# Antibody variants against a DUF3055 domain-containing protein

Target, from Alicyclobacillaceae (residues carry no prefix): MQDDALMYEELESTETRYVGYIGEKDRLDFVITRTAHFYGKKLVACLQTRRIAILDANEAEDPELLVELFDIDTHEAYSLANFLSGRLSV

Starting Fv (heavy chain H:, light chain L:, each numbered sequentially): VH: QVQLVQSGGEVKKPGASVKVSCKASGYTYNTFDASWVRQAPGQGLEWMGWILPVLRDIKYAQKVQGRVSMTIDTHTSTANMELRSLRSDDTAVYYCAKVSVAFVGTKLLPVMNVWGQGTTVTVSS VL: DVVMTQSPLSLPVTLGQPASISCRSSQSVVYLGTNVFLSWFQQRPGQSPRRLIYKGSERASGVPDRFSGSGSGTDFTLKISRVEAEDVGVYYCMQTLYLPITFGGGTKVEIK

Modelled complex:
């Protein structure tokens, strides 16, 4: 039998940061993977909302984009934007 | 913040080609994901397609399939849309939009919150 | 393709009065219960589209609170509680759940 489900397979050693954020109301945990796969953008997962975005620091400066991408409360997003942008710049 | 600056307006004859460029200004990354939308005079907005390098994905709307090519110049952070075999009903303002990408279940969430100023293309005999 | 039907096509309003614009999709643009793939845009004469509402009901930055969005599934409404002169323009709904991305036909808001 032949398995035709594989589209691609790549191996990469990466740096992954686990970042806990304490907001006004909520705890948000992010997993941030540095990778060459996304042209300098990072893979960012919000554990609480189960949203995954391909994101750069410029995009993270926009709190409303963070609300939309990560499905988080608007009030949390304004303080999160400064924090997350800084973590994506390193 | 990021601004999308598009190339200037053009007047073309039927059968010619047009290339519209869209440069991300104030953006330090060498590529971006771009969507193209056009608007004929006095009419609504029509999605033409997108190019998403981060996903290796290019999609064209059926109406322009076969006549359109979308590329990104990574050296200049410039998206380009070329439309060939122009017809008079291709007269429109052409907009680029930056796409930000997330995933919800098995669906792509494409966020188009940054738009260029538009490029007027006039096709006349 | 998902067809987005707006009504009315033309909406003359008196300054200071409310306006209401309807958008209906040919299939649901809500995914996994609560994920709404519906945005509203304003296009003033001679300008690029400007996003007013995302996720069906969330106001974009810099958008006055007289604008509100509501609805779910296939039926969505944009309301302007008190129309001002600068609200003249064409309003579009857009869905992004299915390709091709599709827009409503537009609603032209004019001052009577």
């Amino acid at each position: 039998m032949q398995d035709d489900a594989l589209m691609y397979e790549e191996l990469e050693s990466t740096e992954t940061r686990y970042v806990g954020y304490i907001g006004e109301k909520d705890r948000l945990d992010f997993v941030i993977t540095r990778t060459a796969h996304f042209y300098g953008k990072k893979l960012v997962a919000c554990l609480q909302t189960r949203r995954i975005a391909i994101l750069d620091a410029n995009e993270a400066e926009d709190p409303e984009l963070l609300v939309e991408l990560f499905d988080i409360d608007t009030h949390e997003a304004y303080s999160l934007a400064n924090f997350l942008s800084g973590r994506l710049s390193v | 913040q990021v601004q999308l600056v598009q190339s200037g307006g053009e007047v073309k004859k039927p059968g010619a080609s047009v290339k519209v460029s869209c440069k991300a200004s104030g953006y330090t990354y060498n590529t971006f994901d771009a969507s193209w939308v056009r608007q004929a005079p006095g009419q609504g907005l029509e999605w033409m397609g997108w190019i998403l390098p981060v996903l290796r994905d290019i999609k064209y709307a059926q109406k322009v399939q076969g006549r359109v090519s979308m590329t990104i110049d990574t050296h200049t952070s410039t998206a380009n849309m070329e439309l060939r075999s122009l017809r008079s009903d291709d007269t429109a303002v052409y907009y680029c939009a930056k796409v930000s990408v997330a995933f919800v279940g098995t669906k792509l969430l494409p966020v188009m919150n940054v738009w260029g100023q538009g490029t007027t293309v006039t096709v006349s005999s | 393709d998902v067809v987005m039907t707006q009504s009315p096509l033309s909406l003359p309003v008196t300054l200071g009065q409310p306006a209401s614009i309807s958008c209906r999709s040919s299939q649901s643009v809500v995914y996994l219960g609560t994920n709404v793939f519906l945005s509203w845009f304003q296009q003033r004469p001679g300008q690029s589209p400007r996003r007013l509402i995302y996720k069906g009901s969330e106001r974009a930055s810099g958008v006055p609170d007289r604008f509100s969005g509501s609805g779910s599934g296939t039926d969505f409404t944009l309301k302007i509680s008190r129309v001002e002169a600068e609200d003249v323009g064409v309003y579009y709904c857009m869905q992004t759940l299915y390709l091709p991305i599709t827009f409503g036909g537009g609603t032209k808001v004019e001052i009577k």

Every structure and effect on binding described here comes from computation, not experiment.

## CDR-H1 and CDR-L2

Q: H:Tyr29 lies against target Gly40 and Asp56 and hydrogen-bonds to the Ala57 backbone. Is predicted binding lower or higher after H:Y29K?

A: Neither; it is essentially the same, and the starting design remains the baseline. Lysine finds no stable partner and H:Tyr27 stops packing on Asp56, while H:Lys98 settles against Glu59. The tyrosine's contacts seem dispensable.

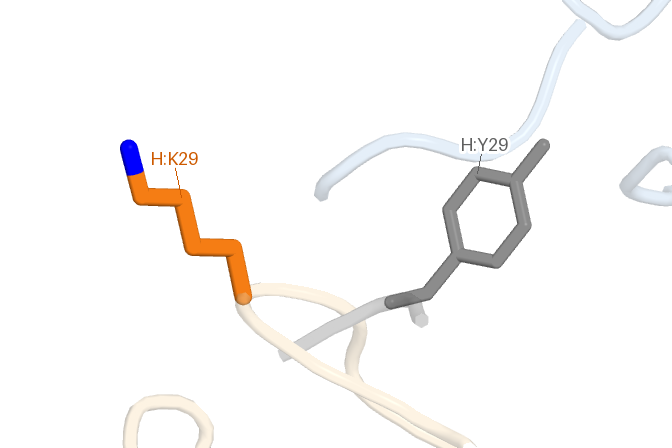
H:Y29K, with the old binder overlaid on the new pose and no target residue near enough to draw; close-ups show old side chains gray, new ones orange and target residues blue. Throughout, dashed lines are the polar contacts of just the one model drawn; only those that persist from model to model count as bonds in the text.

Q: Does H:Y29R, replacing that same tyrosine beside Gly40 and Asp56, raise, lower or preserve predicted binding?

A: It preserves it, and the baseline stands. The contacts shift just as with lysine. Neither positive side chain engages Asp56, so a nearby acid does not guarantee a salt bridge.

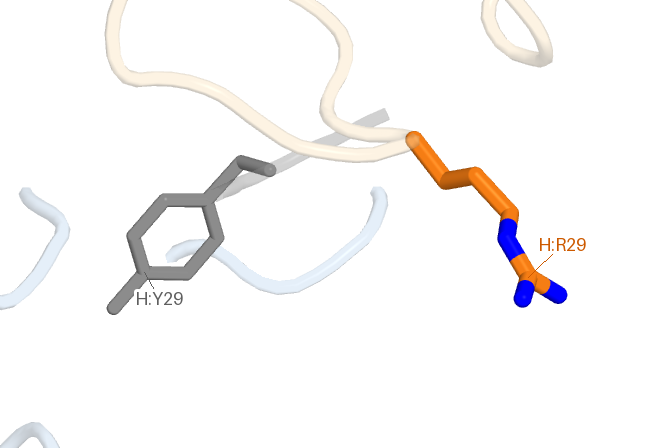
H:Y29R, with the old binder overlaid on the new pose and no target residue in range.

Q: L:Arg59 in CDR-L2 only grazes Glu64. What is the predicted net effect of L:R59L?

A: No net effect, so the change is not kept. Leucine makes no lasting contact, and the arginine's charge probably contributed little.

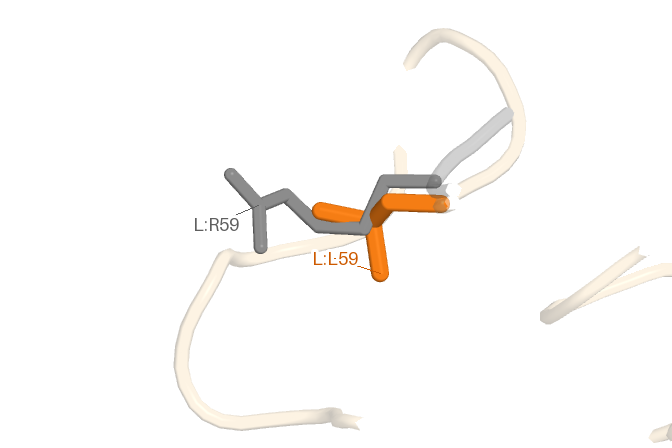
L:R59L, with no target residue close enough to draw.

Q: H:Tyr27 hydrogen-bonds to Lys41 and Asp56 and rests on Asp56 and Asn58, while L:Arg59 skims Glu64. Are H:Y27H and L:R59K together predicted to weaken binding?

A: No, binding looks unaffected, and the baseline stays. Neither new residue holds the target. H:Tyr29 loses Gly40 and Ala57, while H:Lys98 packs on Glu59. This edge of the interface appears forgiving.

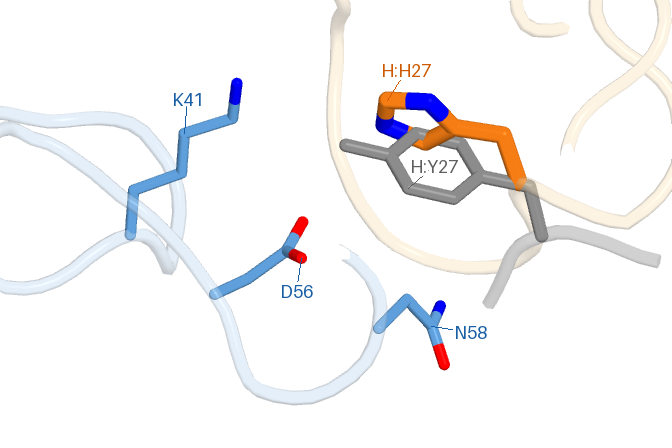
H:Y27H with target Lys41, Asp56 and Asn58.

## CDR-H3 and the surrounding loops

Q: In CDR-H3, H:Ser100 hydrogen-bonds to Glu59 and nestles against Leu65 and Leu69, and H:Val104 leans on Arg51. With H:S100M and H:V104L, is modelled binding tightened or loosened?

A: Greatly loosened, by the look of it, and both are dropped. The variant cannot be placed reliably on the target. Both side chains grow and methionine lacks serine's hydroxyl, so crowding or a lost hydrogen bond could be responsible.

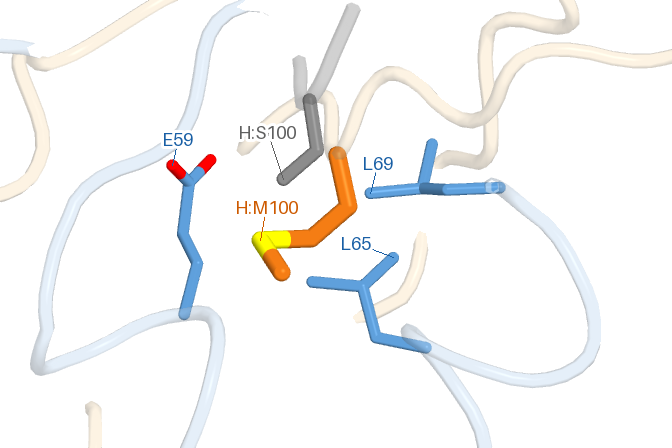
H:S100M overlaid on the baseline pose, with target Glu59, Leu65 and Leu69.

Q: H:Gly26 brushes Asn58, H:Asn113 brushes Asp62 and Leu65, and L:Arg59 grazes Glu64. L:Ser61 packs on Glu64 and hydrogen-bonds to it through the backbone. Is predicted binding lower or higher after H:G26R, H:N113G, L:R59K and L:S61A?

A: Lower, so none is kept. L:Ala61 retains serine's contacts, H:Arg26 still only brushes Asn58, and H:Gly113 and L:Lys59 touch nothing steadily. H:Tyr27 slips off Asn58. These small shifts explain little, though removing one glycine and adding another may alter the loop shapes.

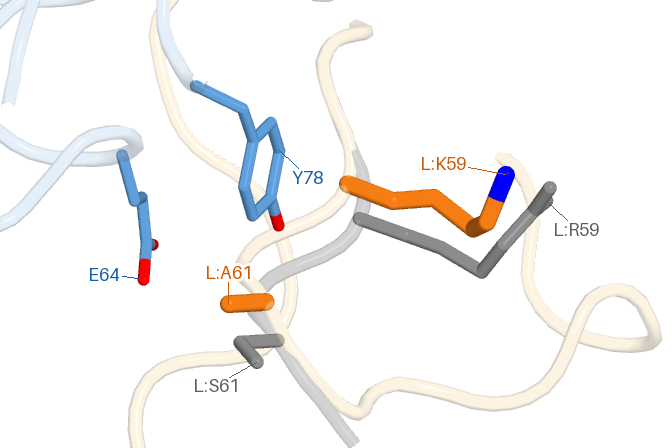
L:S61A and L:R59K with target Glu64 and Tyr78.

Q: H:Val101 forms a backbone-to-backbone hydrogen bond with Ile54 in a target strand, and L:Val36 has no steady contact. Do H:V101I and L:V36I raise, lower or preserve predicted binding?

A: They raise it, and this variant becomes the baseline. The backbone bond survives, H:Leu55 now packs on Ile54, and H:Phe103 on Ile52. L:Ile36 stays off the target. Isoleucine keeps valine's strand-friendly branching and may fill out this hydrophobic patch, but the two changes share the credit.

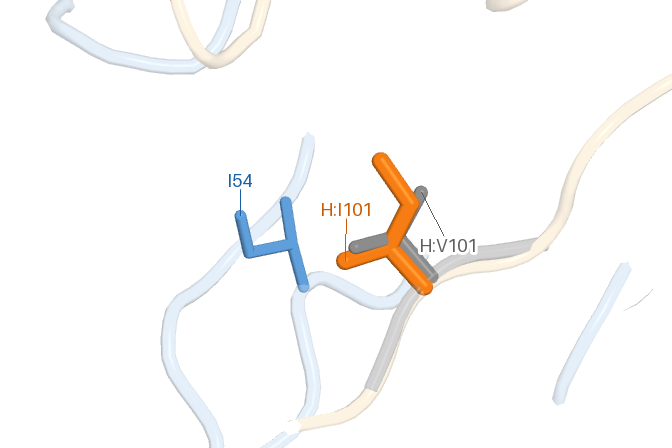
H:V101I with target Ile54.

Q: H:Ser100 contacts Glu59, Leu65 and Leu69. H:Phe103 pairs its backbone with Ile52 and covers Ile52 and Ile54. What is the predicted net effect of H:S100R with H:F103M?

A: A large net loss, and both are discarded. H:Met103 keeps the old contacts, and H:Arg100 forms a salt bridge with Glu59 but leaves Leu69. H:Tyr27 loses its hydrogen bond to Asp56, H:Pro53 leaves Tyr39, and H:Leu55 leaves Ile54. Making room for arginine may pry the other loops away.

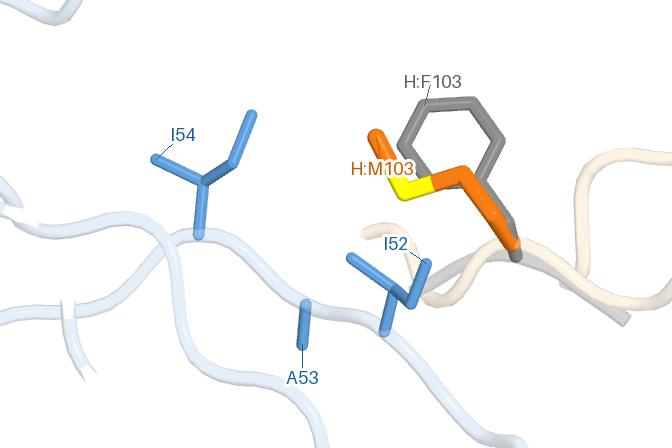
H:F103M with target Ile52, Ala53 and Ile54.

Q: Is H:S100T alone, at the serine lying among Glu59, Leu65 and Leu69, predicted to weaken binding?

A: Yes, severely, so serine stays. No dependable bound arrangement emerges. Threonine keeps the hydroxyl and adds just a methyl group, which suggests a site with almost no spare room. That would also fit the methionine and arginine variants.

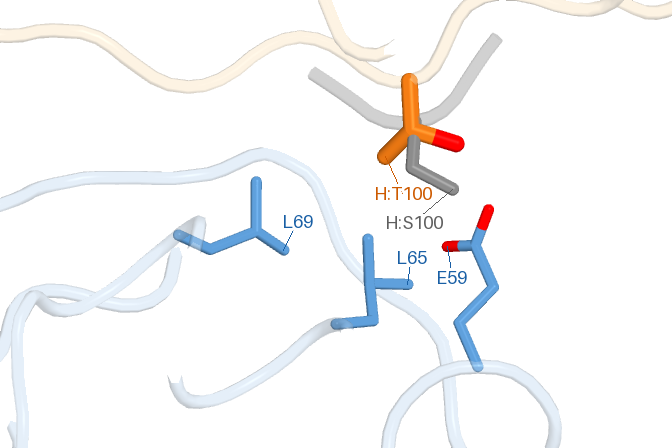
H:S100T with target Glu59, Leu65 and Leu69.

Q: H:Val111 sits on Leu65 and Glu68, and the framework residue L:Tyr54 on Glu64 and Glu68. With H:V111Q and L:Y54L, is modelled binding tightened or loosened?

A: Sharply loosened, it seems, and the baseline is unchanged. The complex has no trustworthy pose. A polar amide may suit Leu65 poorly, and leucine offers less surface than the ring along this helical stretch. Either could be the cause.

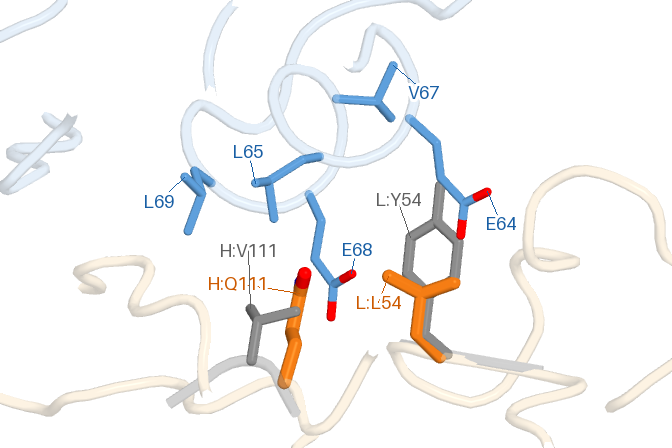
H:V111Q and L:Y54L overlaid on the baseline pose, with target Glu64, Leu65, Val67, Glu68 and Leu69.

Q: H:Ala102 tucks against Ala53 and Leu69, and H:Val104 against Arg51. Is predicted binding lower or higher after H:A102L and H:V104E?

A: Much lower, and neither is kept. The binder's placement becomes uncertain. Glutamate could in principle pair with Arg51, but leucine may overfill the space between strand and helix. Their effects cannot be separated.

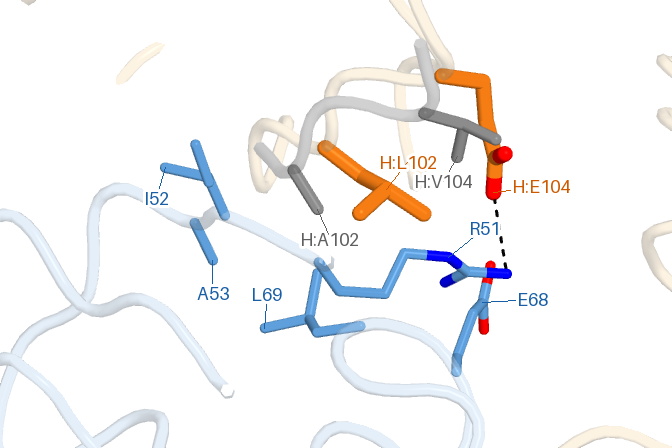
H:A102L and H:V104E with target Arg51, Ile52, Ala53, Glu68 and Leu69.

## CDR-H2 and the region around Tyr39

Q: H:Arg56 forms a salt bridge with Glu10 and lies on Tyr8, while H:Leu109 lightly touches Arg51, Glu68 and Leu69. Do H:R56S and H:L109S raise, lower or preserve predicted binding?

A: They lower it, so the baseline holds. Neither serine keeps a steady contact, and H:Pro53 comes off Tyr39. The missing salt bridge is a plausible cause, though the leucine may matter too.

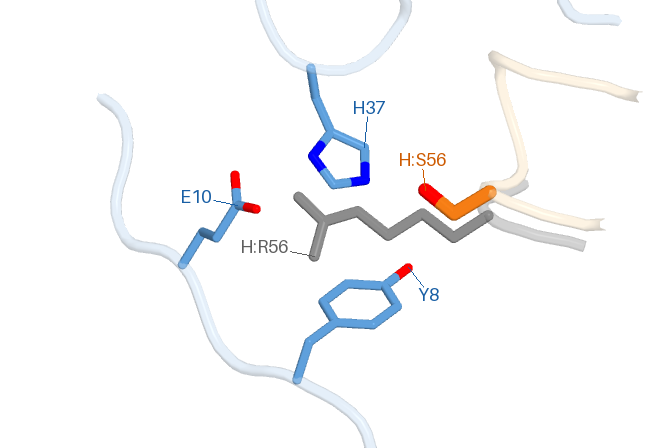
H:R56S with target Tyr8, Glu10 and His37.

Q: H:Pro53 in CDR-H2 rests on Tyr39. What is the predicted net effect of H:P53K?

A: A net gain, giving a new baseline. Lysine still packs on Tyr39, and H:Arg56 gains a hydrogen bond to His37. Lysine's long carbon chain can lie along an aromatic ring, and removing proline may let the loop position the arginine better.

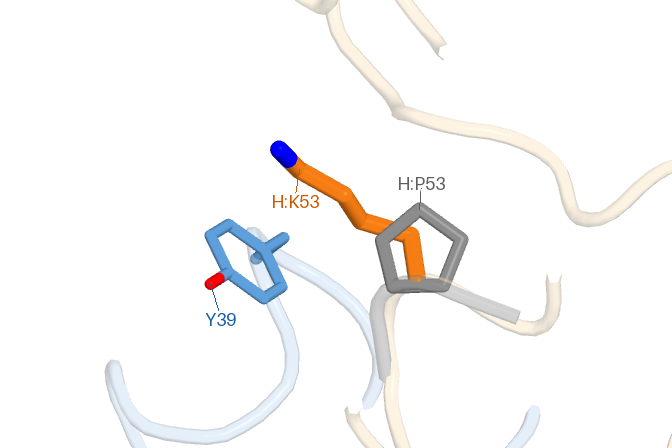
H:P53K with target Tyr39.

Q: H:Thr31 touches Tyr39, and H:Phe103 bonds to the Ile52 backbone while covering Ile52 and Ile54. H:Pro110 and L:Thr34 have no steady contacts. Are H:T31V, H:F103Y, H:P110V and L:T34V predicted to weaken binding?

A: No, they strengthen it, and all four join the baseline. H:Val31 stays on Tyr39, H:Tyr103 keeps the backbone bond but gives up the packing, and H:Val110 and L:Val34 remain out of contact. H:Thr28 now hydrogen-bonds to Asn58, and H:Arg56 reaches Tyr39 and the His37 backbone. The loops may be better seated, but no single change can be credited.

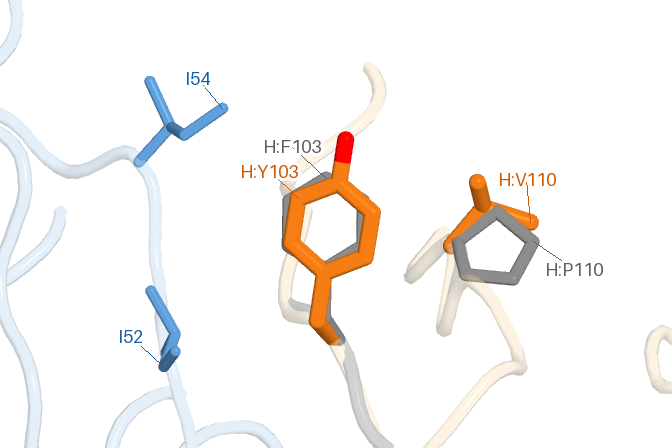
H:F103Y and H:P110V with target Ile52 and Ile54.

## CDR-H1, CDR-H3 and their light-chain neighbours

Q: H:Tyr29 lies on Gly40 and Asp56, H:Ser100 contacts Glu59 and Leu65, H:Ala102 meets Ala53 and Leu69, and L:Asn35 hydrogen-bonds to Arg51. With H:Y29K, H:S100I, H:A102S and L:N35I, is modelled binding tightened or loosened?

A: Loosened a great deal, apparently, and all are dropped. No credible pose is found. H:Y29K was neutral earlier, whereas even threonine was costly at H:100, making H:S100I the leading suspect. A hydroxyl beside Leu69 or the loss of asparagine's hydrogen bond could add to the damage.

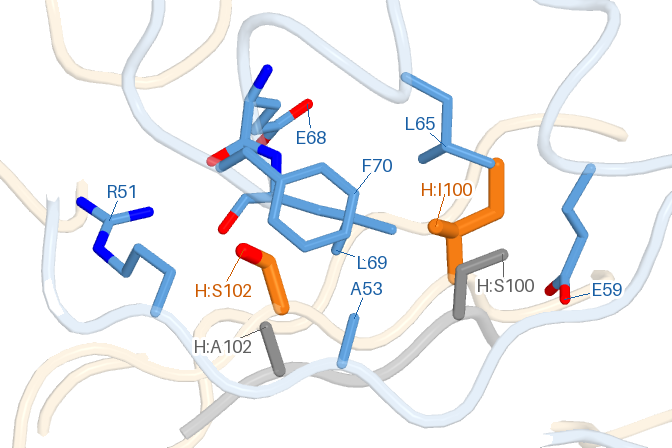
H:S100I and H:A102S overlaid on the baseline pose, with target residues including Ala53, Glu59, Leu65 and Leu69.

Q: H:Thr28 hydrogen-bonds to Asn58, and H:Ile101 both packs on Ile54 and pairs with its backbone. Is predicted binding lower or higher after H:T28V and H:I101Y?

A: Lower, and the baseline remains. Valine has no hydroxyl for Asn58, and tyrosine touches Ile54 without the backbone bond. H:Tyr103 gains packing on Ile52, but H:Tyr29 leaves Gly40, H:Arg56 leaves Tyr39, and L:Tyr54 leaves Val67. The large ring may disturb the strand pairing, although the threonine's loss could also count.

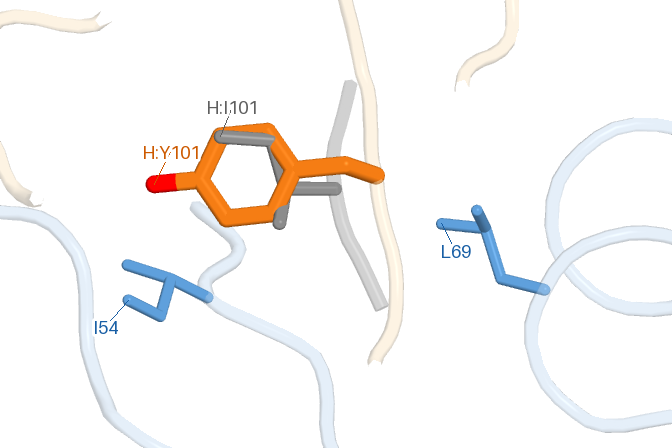
H:I101Y with target Ile54 and Leu69.

Q: H:Tyr29 rests on Gly40 and Asp56, H:Asp33 has no steady partner, H:Val104 leans on Arg51, and L:Tyr54 spans Glu64, Val67 and Glu68. Do H:Y29N, H:D33S, H:V104T and L:Y54P raise, lower or preserve predicted binding?

A: They lower it, and none is carried forward. Of the new residues, only H:Thr104 holds a target contact, still with Arg51. L:Ile53 picks up Glu64, but H:Thr28 loses Asn58, H:Lys53 loses Tyr39, and H:Leu109 loses Glu68. Since H:29 tolerated other replacements, removing the L:Tyr54 ring is a likelier cause, though it is not isolated.

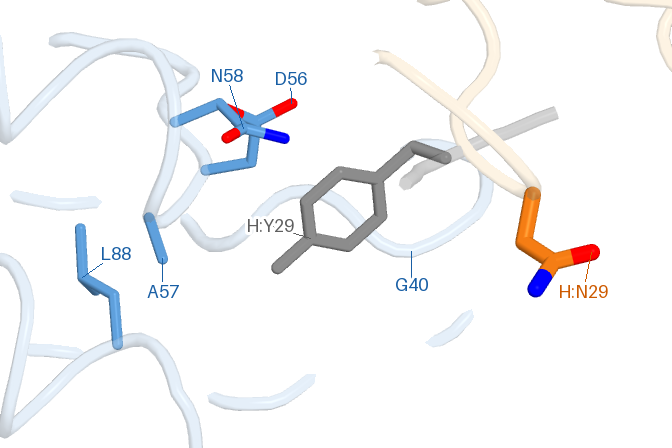
H:Y29N with target Gly40, Asp56, Ala57, Asn58 and Leu88.

## What this target wants

The best design carries H:T31V, H:P53K, H:V101I, H:F103Y, H:P110V, L:T34V and L:V36I. It has a confidently modelled interface and is predicted to bind far better than the start.

Its sequence: VH: QVQLVQSGGEVKKPGASVKVSCKASGYTYNVFDASWVRQAPGQGLEWMGWILKVLRDIKYAQKVQGRVSMTIDTHTSTANMELRSLRSDDTAVYYCAKVSIAYVGTKLLVVMNVWGQGTTVTVSS VL: DVVMTQSPLSLPVTLGQPASISCRSSQSVVYLGVNIFLSWFQQRPGQSPRRLIYKGSERASGVPDRFSGSGSGTDFTLKISRVEAEDVGVYYCMQTLYLPITFGGGTKVEIK

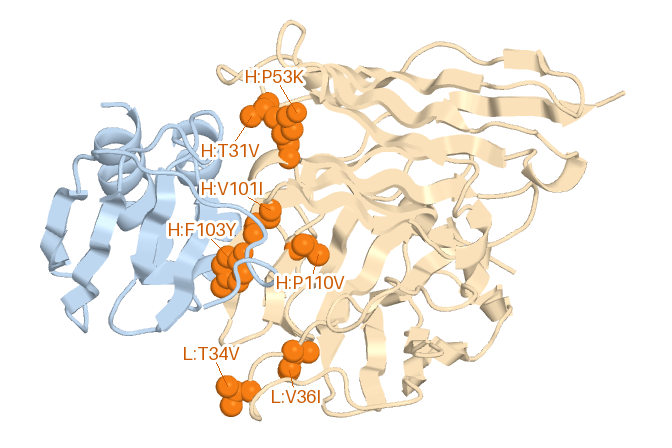
The final complex, with the target pale blue, the binder pale orange and side chains that differ from the start as orange spheres.

The predictions favor a CDR-H3 that pairs its backbone with target Ile52 and Ile54. That goes with a branched hydrophobic residue at H:101, with isoleucine in the best design, and a ring at H:103. The clearest requirement is a small serine at H:100, hydrogen-bonded to Glu59. Alanine at H:102 also seems worth keeping, though it was only changed alongside other residues.

Around this core, the models favor nonpolar H:Leu109 and H:Val111 and aromatic L:Tyr54 along the Glu64 to Leu69 stretch. Positive side chains meet the target's acids: H:Arg56 with Glu10, H:Lys98 with Glu59, L:Arg51 with Glu64 and Glu68, and L:Lys55 with Asp71. Target Tyr39 is covered by H:Val31 and H:Lys53, the latter being the only change predicted to help on its own. H:Tyr27, H:Tyr29 and L:Arg59 appear more replaceable.

The predictions argue most firmly against enlarging H:100, even to gain a salt bridge. More tentatively, they disfavor a ring at H:101, bulk at H:102, and giving up L:Tyr54 or H:Arg56.